Side-chain substitutions in a minibinder against the exodeoxyribonuclease 7 small subunit

The target was the exodeoxyribonuclease 7 small subunit from Chloroflexota.

Target sequence: MMLEKSFDEIQNTITDLGFEEAYKLLGEVVASLEEGGLTLQGSVDLYKKGMVLTKHCNDLLNKVQIDIANIKDQFDAS

Starting binder sequence: QRLKAILKRGKEIIKHHEEANAGGGDPRSHDELIALFIQGVNELLELIEERYRIIKRQLRAALEEAAESLAERIRRRRRAA

The predicted pose of the binder on its target:
């Protein structure tokens, strides 16, 4: 499971995640922190993963927003 | 801007924790830190959900506009034939 990986390991594999996968993992981070029962270091690691996942989600959304603008330009130029 | 502010706060929380841990951490601070993490990741999730909703609306509008433009081109070609 991606959540079991270290912070450094998740950063190395995150570029392969699509938006849906990253969004799902972010929700799992939230759920895991809220469930409790983690060591302090485990909670810090999950929070770090949440921040990395959020940045990735945001980057993917920025790319989609650019693509939407390009679609409009191509069809308006007809 | 909002995302940058949330991420900056998260980095500061982690840095503060690592500095306190080096100086002999207080067990009570663990529960407070976890609460801040829960609040932080919920804010991050809400931000992404809001952005996703907005982008879905923008995409739908762009596709509807493209479909109408294509339909008009087809009608014009049939009239010219």
């Amino acid at each position: 499971m991606m959540l079991e990986k270290s912070f450094d390991e998740i950063q190395n594999t995150i570029t392969d995640l699509g938006f849906e996968e990253a969004y799902k993992l972010l929700g799992e981070v939230v759920a895991s922190l809220e469930e409790g029962g983690l060591t302090l270091q485990g909670s810090v690691d999950l929070y770090k993963k949440g921040m990395v996942l959020t940045k990735h989600c945001n980057d993917l959304l920025n790319k989609v927003q650019i693509d939407i603008a390009n679609i409009k330009d191509q069809f308006d130029a007809s | 801007q909002r995302l940058k502010a949330i991420l900056k706060r998260g980095k500061e929380i982690i840095k503060h924790h690592e500095e306190a841990n080096a100086g002999g951490g207080d067990p009570r601070s663990h529960d407070e830190l976890i609460a801040l993490f829960i609040q932080g990741v919920n804010e991050l999730l809400e931000l992404i959900e809001e952005r996703y909703r907005i982008i879905k609306r923008q995409l739908r509008a762009a596709l509807e506009e493209a479909a109408e433009s294509l339909a008009e081109r087809i009608r014009r070609r049939r009239r010219a034939a």

All structures and outcomes were computed rather than measured, each effect coming from a comparison of predicted interfaces.

1. With valine in place of the binder's His30, the complex was predicted to form about as readily as before. Both side chains rested against target Leu40 from the binder's second helix, suggesting that this contact did not require the imidazole ring. The starting design remained the incumbent.

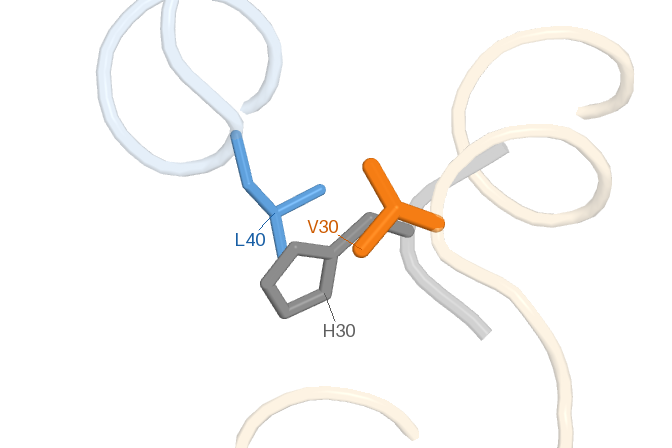
Valine (orange) in place of binder His30 (gray), with target Leu40 in blue. Here and below, any dashes link polar atoms that lie close in one sampled model; some don't hold up in repeat predictions, and the text doesn't count them.

2. In the candidate with tryptophan in place of Ala62, the binder's modelled hold on the target was essentially unchanged. The indole lay against target Lys72, as the methyl group had, so its bulk brought no new partner. The substitution was not kept.

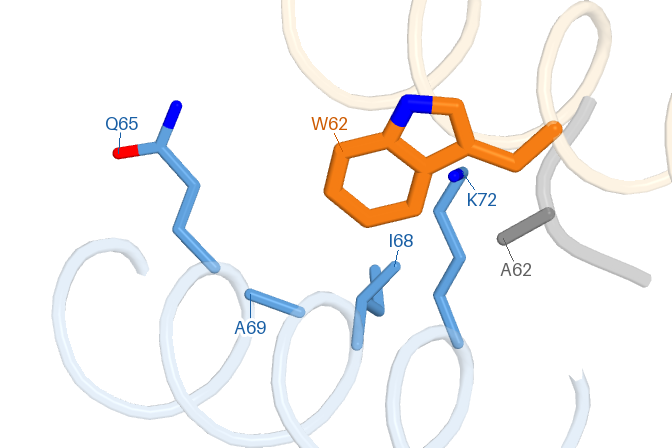
Tryptophan in place of Ala62, with target Gln65, Ile68, Ala69 and Lys72.

3. The next candidate carried arginine in place of Glu49 and lysine in place of Arg51; predicted affinity increased relative to the incumbent. Arg49 preserved the hydrogen bond and packing with target Tyr23. Lys51 still bonded to target Asn58 and Asn62 and lay against Leu61, but lost the bond to Gln65. Elsewhere, binder Leu33 met target Leu40. These contacts did not clearly explain the gain, and both substitutions were carried forward.

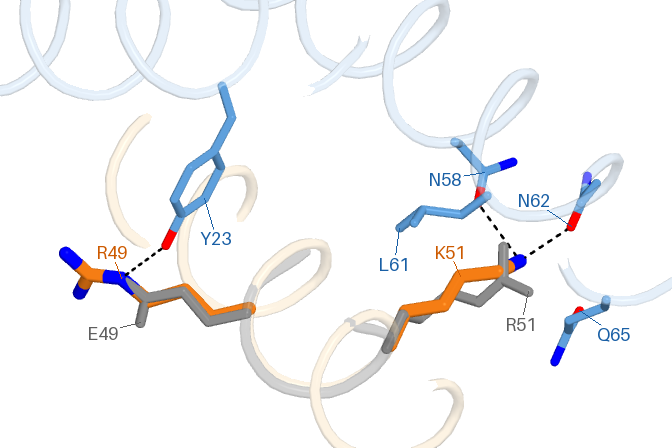
Arginine in place of Glu49 and lysine in place of Arg51, with target Tyr23, Asn58, Leu61 and Asn62.

4. The main finding for leucine in place of Lys51 was that it greatly weakened the predicted interaction. No reliable arrangement of the complex emerged. Leucine could plausibly cover target Leu61, but its side chain cannot hydrogen-bond to target Asn58 or Asn62, which suggested that the position needed a polar tip. Lysine was retained.

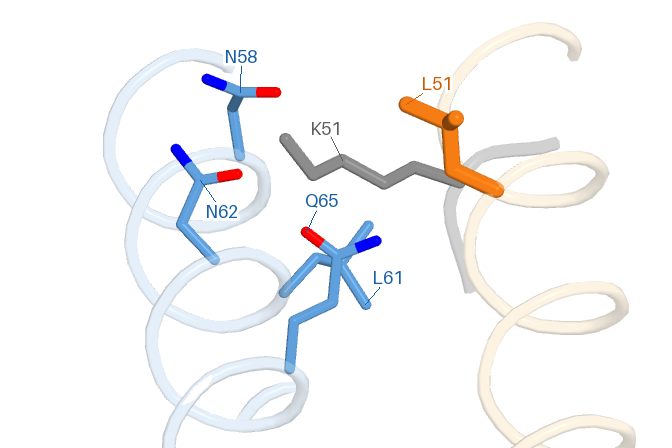
Leucine in place of Lys51, with target Asn58, Leu61, Asn62 and Gln65.

5. With methionine in place of Leu7, serine in place of Gly40, valine in place of Lys56 and glutamine in place of Glu65, the complex was predicted to form more readily. Met7, on the first helix, reached target Thr54 as well as Met51. Ser40 packed against and hydrogen-bonded to target Tyr47, which glycine had only grazed. Position 56 had no consistent partner before or after, and binder Gln65 gave up a salt bridge to target Lys72. The new hydroxyl and the longer methionine were plausible contributors, although neither was isolated. All four substitutions entered the incumbent.

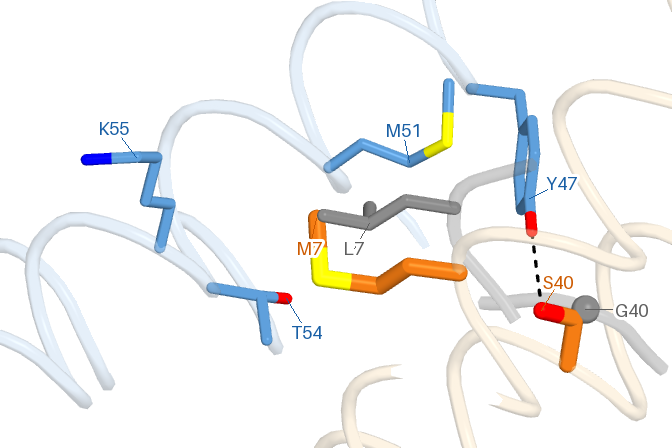
Methionine in place of Leu7 and serine in place of Gly40, with target Tyr47, Met51, Thr54 and Lys55.

6. In the candidate with methionine in place of Gly10, the binder's predicted hold was far weaker. Glycine had just brushed target Tyr47, whereas the methionine variant could not be placed on the target with confidence. There was probably too little room for a long side chain here, and glycine stayed.

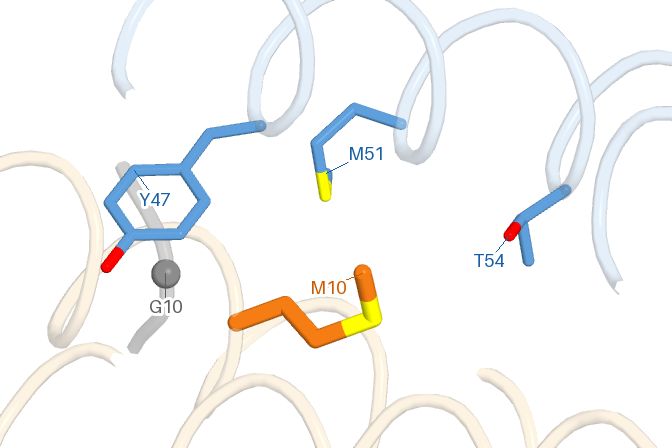
Methionine in place of Gly10, with target Tyr47, Met51 and Thr54.

7. This candidate had valine in place of His17; computed affinity rose above that of the incumbent. Histidine had touched target Leu40, while valine engaged both Leu40 and Val44, an aliphatic patch that presumably suited a nonpolar partner. Hydrogen bonds also appeared from binder Asn21 to target Gln41 and from binder Asn42 to target Glu34. Val17 was adopted.

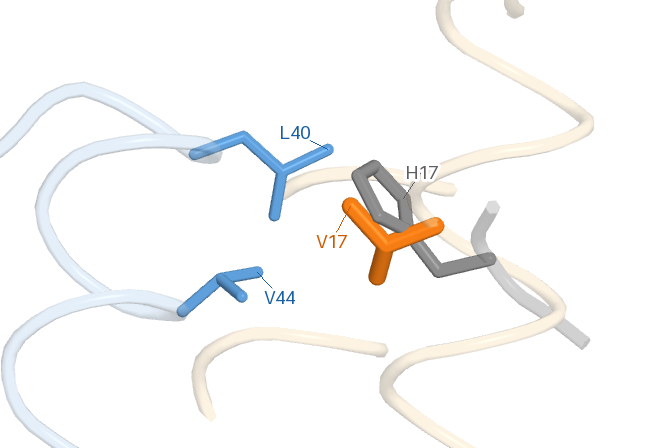
Valine in place of His17, with target Leu40 and Val44.

8. The joint effect of glutamine in place of Gly10, valine in place of Ile14, alanine in place of Ile55 and valine in place of Ala62 was to weaken the predicted interaction severely. No trustworthy bound structure was obtained. Ile14 had covered target Val44, Tyr47, Lys48 and Met51, and Ile55 had covered target Leu61, Val64 and Gln65. Shortening them may have cost packing, although crowding at position 10 might have sufficed. The candidate was discarded.

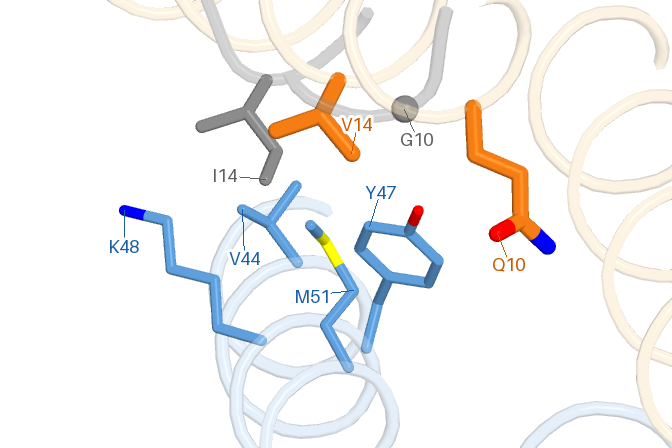
Glutamine in place of Gly10 and valine in place of Ile14, with target Val44, Tyr47, Lys48 and Met51.

9. With phenylalanine in place of Val41, histidine in place of Leu44 and valine in place of Leu45, the complex was expected to form less readily. Phe41 gained target Leu26, Val29 and Gly50 but left Leu33, and His44 hydrogen-bonded to target Tyr47 and Thr54. Val45 kept only target Tyr23, losing Leu26, Gly27 and Val30. The new contacts may not have repaid this loss or the cost of burying a polar ring. The incumbent stood.

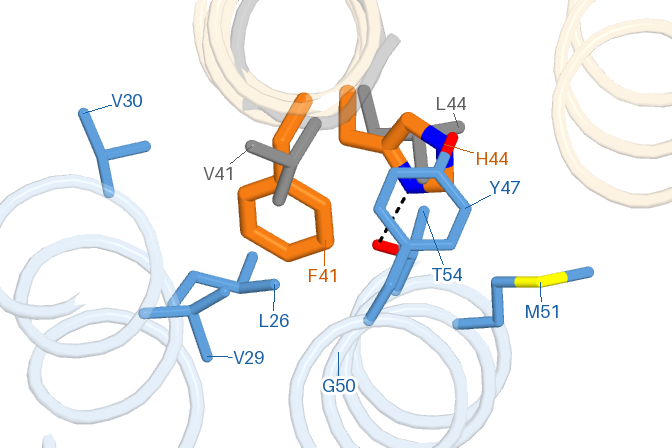
Phenylalanine in place of Val41 and histidine in place of Leu44, with target Leu26, Val29, Val30, Tyr47 and Thr54.

10. In the candidate with tryptophan in place of Tyr52, the binder's computed hold was about the same. Either ring lay against target Phe19 and Leu61. Contacts gained farther along the helix, including binder Gln58 with target Ile68, came alongside the loss of the bond from binder Asn21 to target Gln41. Tyrosine was kept.

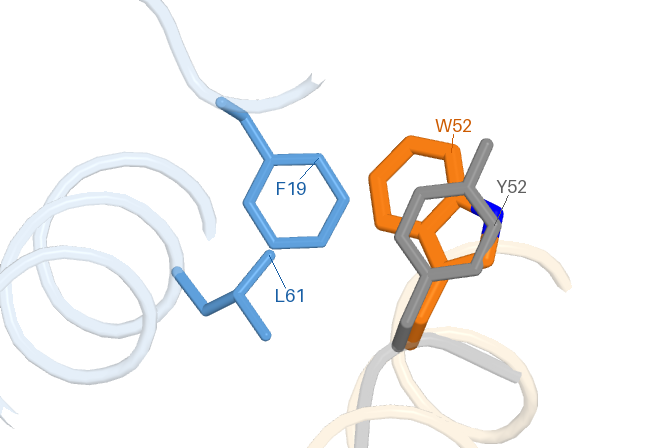
Tryptophan in place of Tyr52, with target Phe19 and Leu61.

11. The binder next received valine in place of Ile34, isoleucine in place of Phe37, phenylalanine in place of Tyr52 and methionine in place of Leu59; predicted affinity roughly matched the incumbent's. Position 34 remained marginal, and Ile37 kept target Ser43, Val44 and Tyr47 while adding target Leu33. Phe52 still met target Phe19 and Leu61, and Met59 still met target Ile68. These hydrophobic exchanges apparently preserved the packing, and none was adopted.

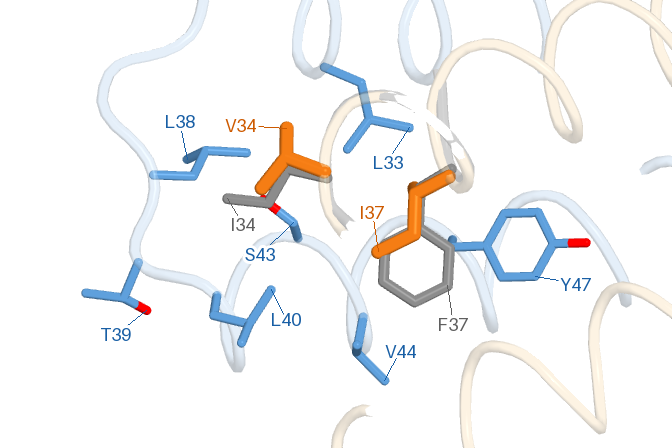
Valine in place of Ile34 and isoleucine in place of Phe37, with target Leu33, Leu40, Ser43, Val44 and Tyr47.

12. Taken together, valine in place of Leu44, glutamate in place of Leu59 and valine in place of Ala62 sharply weakened the modelled interaction. Val44 retained target Thr54 but no longer reached Tyr47. Glu59 set a charged side chain against nonpolar target Ile68, and Val62 only skimmed target Lys72 and its neighbours. Lost packing and a poorly accommodated charge were both possible causes, and the candidate was dropped.

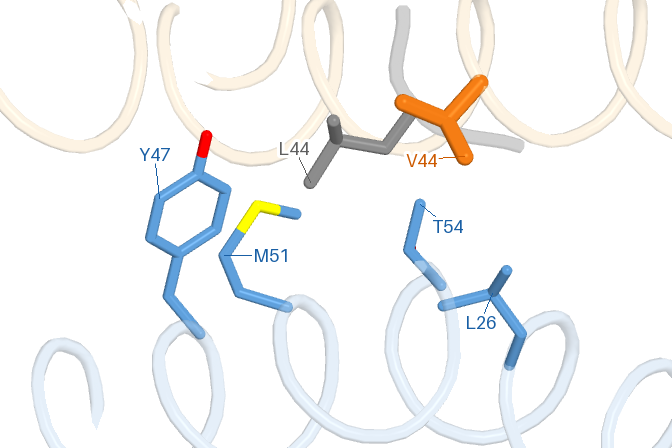
Valine in place of Leu44, with target Leu26, Tyr47, Met51 and Thr54.

13. With threonine in place of Tyr52 and arginine in place of Ala66, the complex was predicted to form less readily. Threonine scarcely reached target Phe19 and Leu61, and arginine lost alanine's contact with target Phe75 without finding a lasting alternative. This comparison alone could not apportion the loss, and neither substitution was retained.

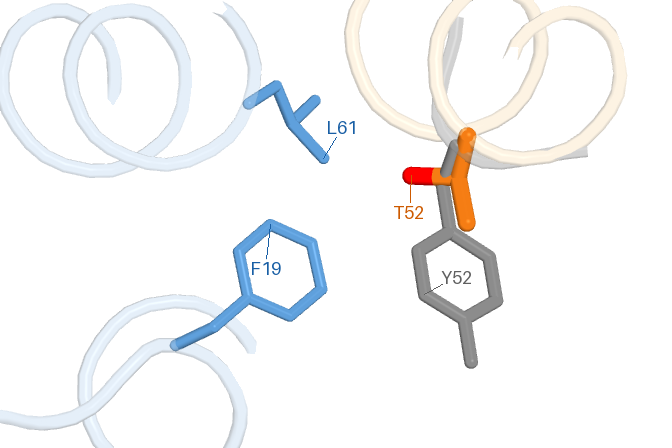
Threonine in place of Tyr52, with target Phe19 and Leu61.

14. In the candidate with tyrosine in place of both Leu3 and Lys51, isoleucine in place of Tyr52 and proline in place of Ala66, the predicted hold was much weaker. Positions 3 and 52 kept their partners. Tyr51 bonded to target Asn62 and Gln65 but no longer to Asn58, and Pro66 lost target Phe75. Proline lacks a backbone amide hydrogen and may also have disturbed the helix. The incumbent was unchanged.

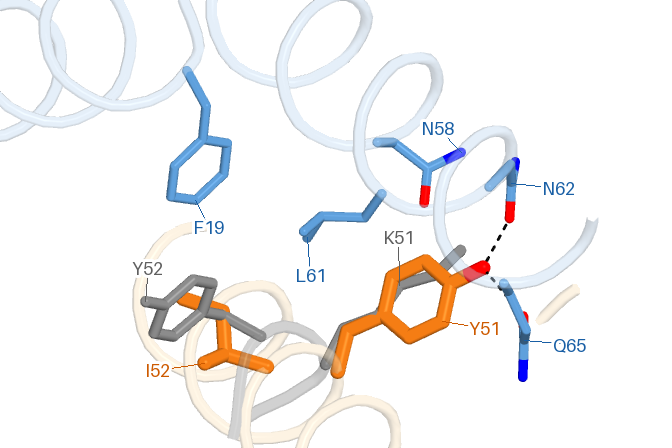
Tyrosine in place of Lys51 and isoleucine in place of Tyr52, with target Phe19, Asn58, Leu61, Asn62 and Gln65.

15. This candidate carried only threonine in place of Tyr52; computed affinity was about level with the incumbent's. Contact with target Phe19 and Leu61 again became slight, while binder Ile48 picked up target Leu61. The ring thus seemed dispensable, which implicated Arg66, alone or in combination, in the decline of candidate 13. Tyrosine stayed.

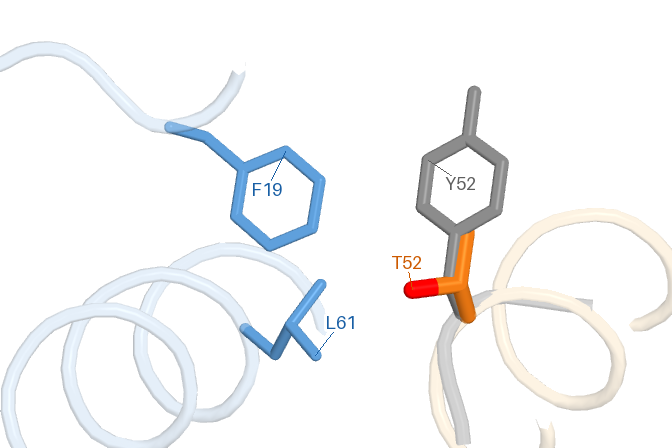
Threonine in place of Tyr52, shown beside target Phe19 and Leu61.

16. The net effect of phenylalanine in place of Met7, valine in place of Tyr52 and arginine in place of Leu63 was to leave the predicted interaction much as it was. Phe7 held target Met51 while trading Thr54 for Lys55, and Val52 kept tyrosine's partners. Arg63 lost only a glancing contact with target Ile71, so its charge probably lay outside the interface. None was carried forward.

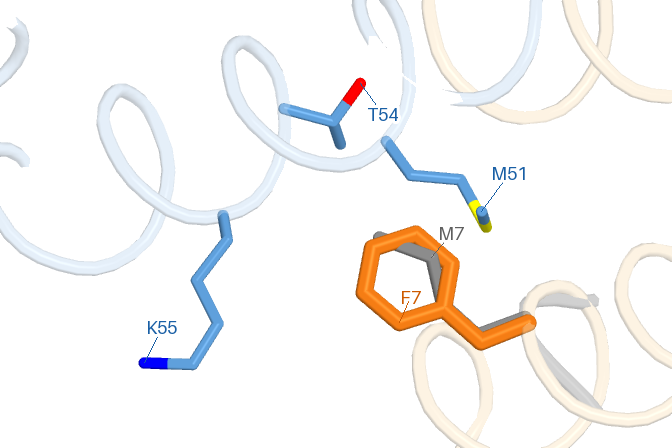
Phenylalanine in place of Met7, with target Met51, Thr54 and Lys55.

17. With serine in place of Gln1, leucine in place of Phe37 and leucine in place of Arg78, the complex was predicted to form more readily. Leu37 lay against target Ser43, Val44 and Tyr47, just as phenylalanine had, and positions 1 and 78 made no persistent contact in either form. The contacts therefore left the gain unexplained. All three substitutions joined the incumbent.

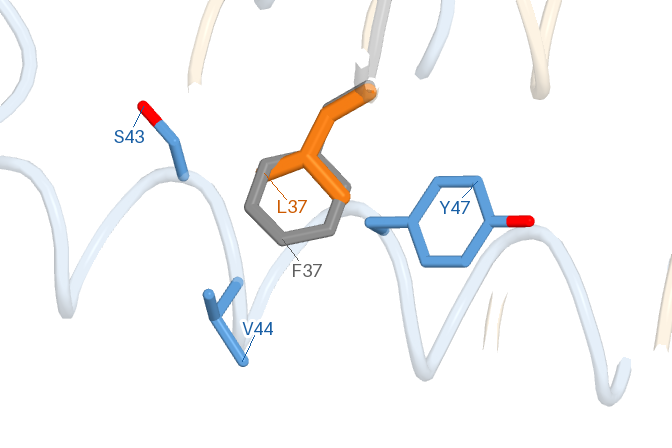
Leucine in place of Phe37, with target Ser43, Val44 and Tyr47.

18. In the candidate with methionine in place of both Leu45 and Gln58, arginine in place of Tyr52 and leucine in place of Ala62, the modelled hold was essentially unchanged. Met45 added target Gly27, and Arg52 added a salt bridge to target Glu20. Met58 settled more closely against target Gln65 and Ile68, while Leu62 spread from target Lys72 to Ile68, Ile71 and Phe75. The broader contact brought no evident benefit, and the incumbent was retained.

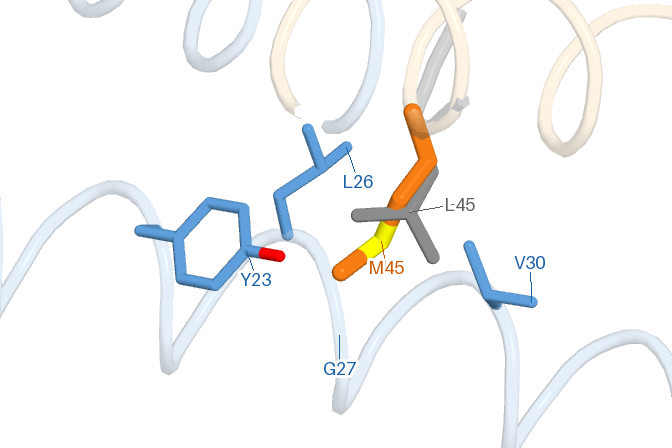
Methionine in place of Leu45, with target Tyr23, Leu26, Gly27 and Val30.

The best design overall was candidate 17, which was predicted to bind far better than the starting design. It had accumulated Ser1, Met7, Val17, Leu37, Ser40, Arg49, Lys51, Val56, Gln65 and Leu78.

Final binder sequence: SRLKAIMKRGKEIIKHVEEANAGGGDPRSHDELIALLIQSVNELLELIREKYRIIVRQLRAALEQAAESLAERIRRRLRAA

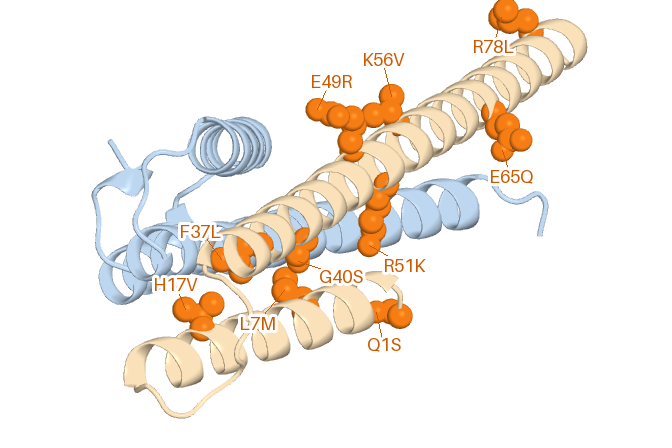
The final complex, with the target in pale blue, the binder in pale orange and side chains that differ from the start as orange spheres.

The predictions favored a largely hydrophobic face spanning both binder helices. On the second helix, Leu37, Val41, Leu44, Leu45 and Ile48 covered the target surface around Tyr23, Val30, Tyr47 and Thr54, while binder Ile55, Leu59 and Ala66 continued along target Leu61, Ile68 and Phe75. On the first helix, they favored valine at position 17, facing target Leu40 and Val44, and a sizeable nonpolar residue at position 7, facing target Met51. Polar groups suited positions with specific partners, notably a long, flexible hydrogen-bond donor at 51 for target Asn58 and Asn62, and possibly serine at 40 for target Tyr47.

The clearest things to avoid were a long side chain in place of Gly10 and a purely nonpolar one at 51. Combined substitutions also argued, less directly, against arginine or proline at 66, a negative charge at 59, and shortening the aliphatic residues at 14, 44, 45 and 55. Position 52 tolerated varied chemistry, and extra bulk there or at 62 offered no predicted advantage.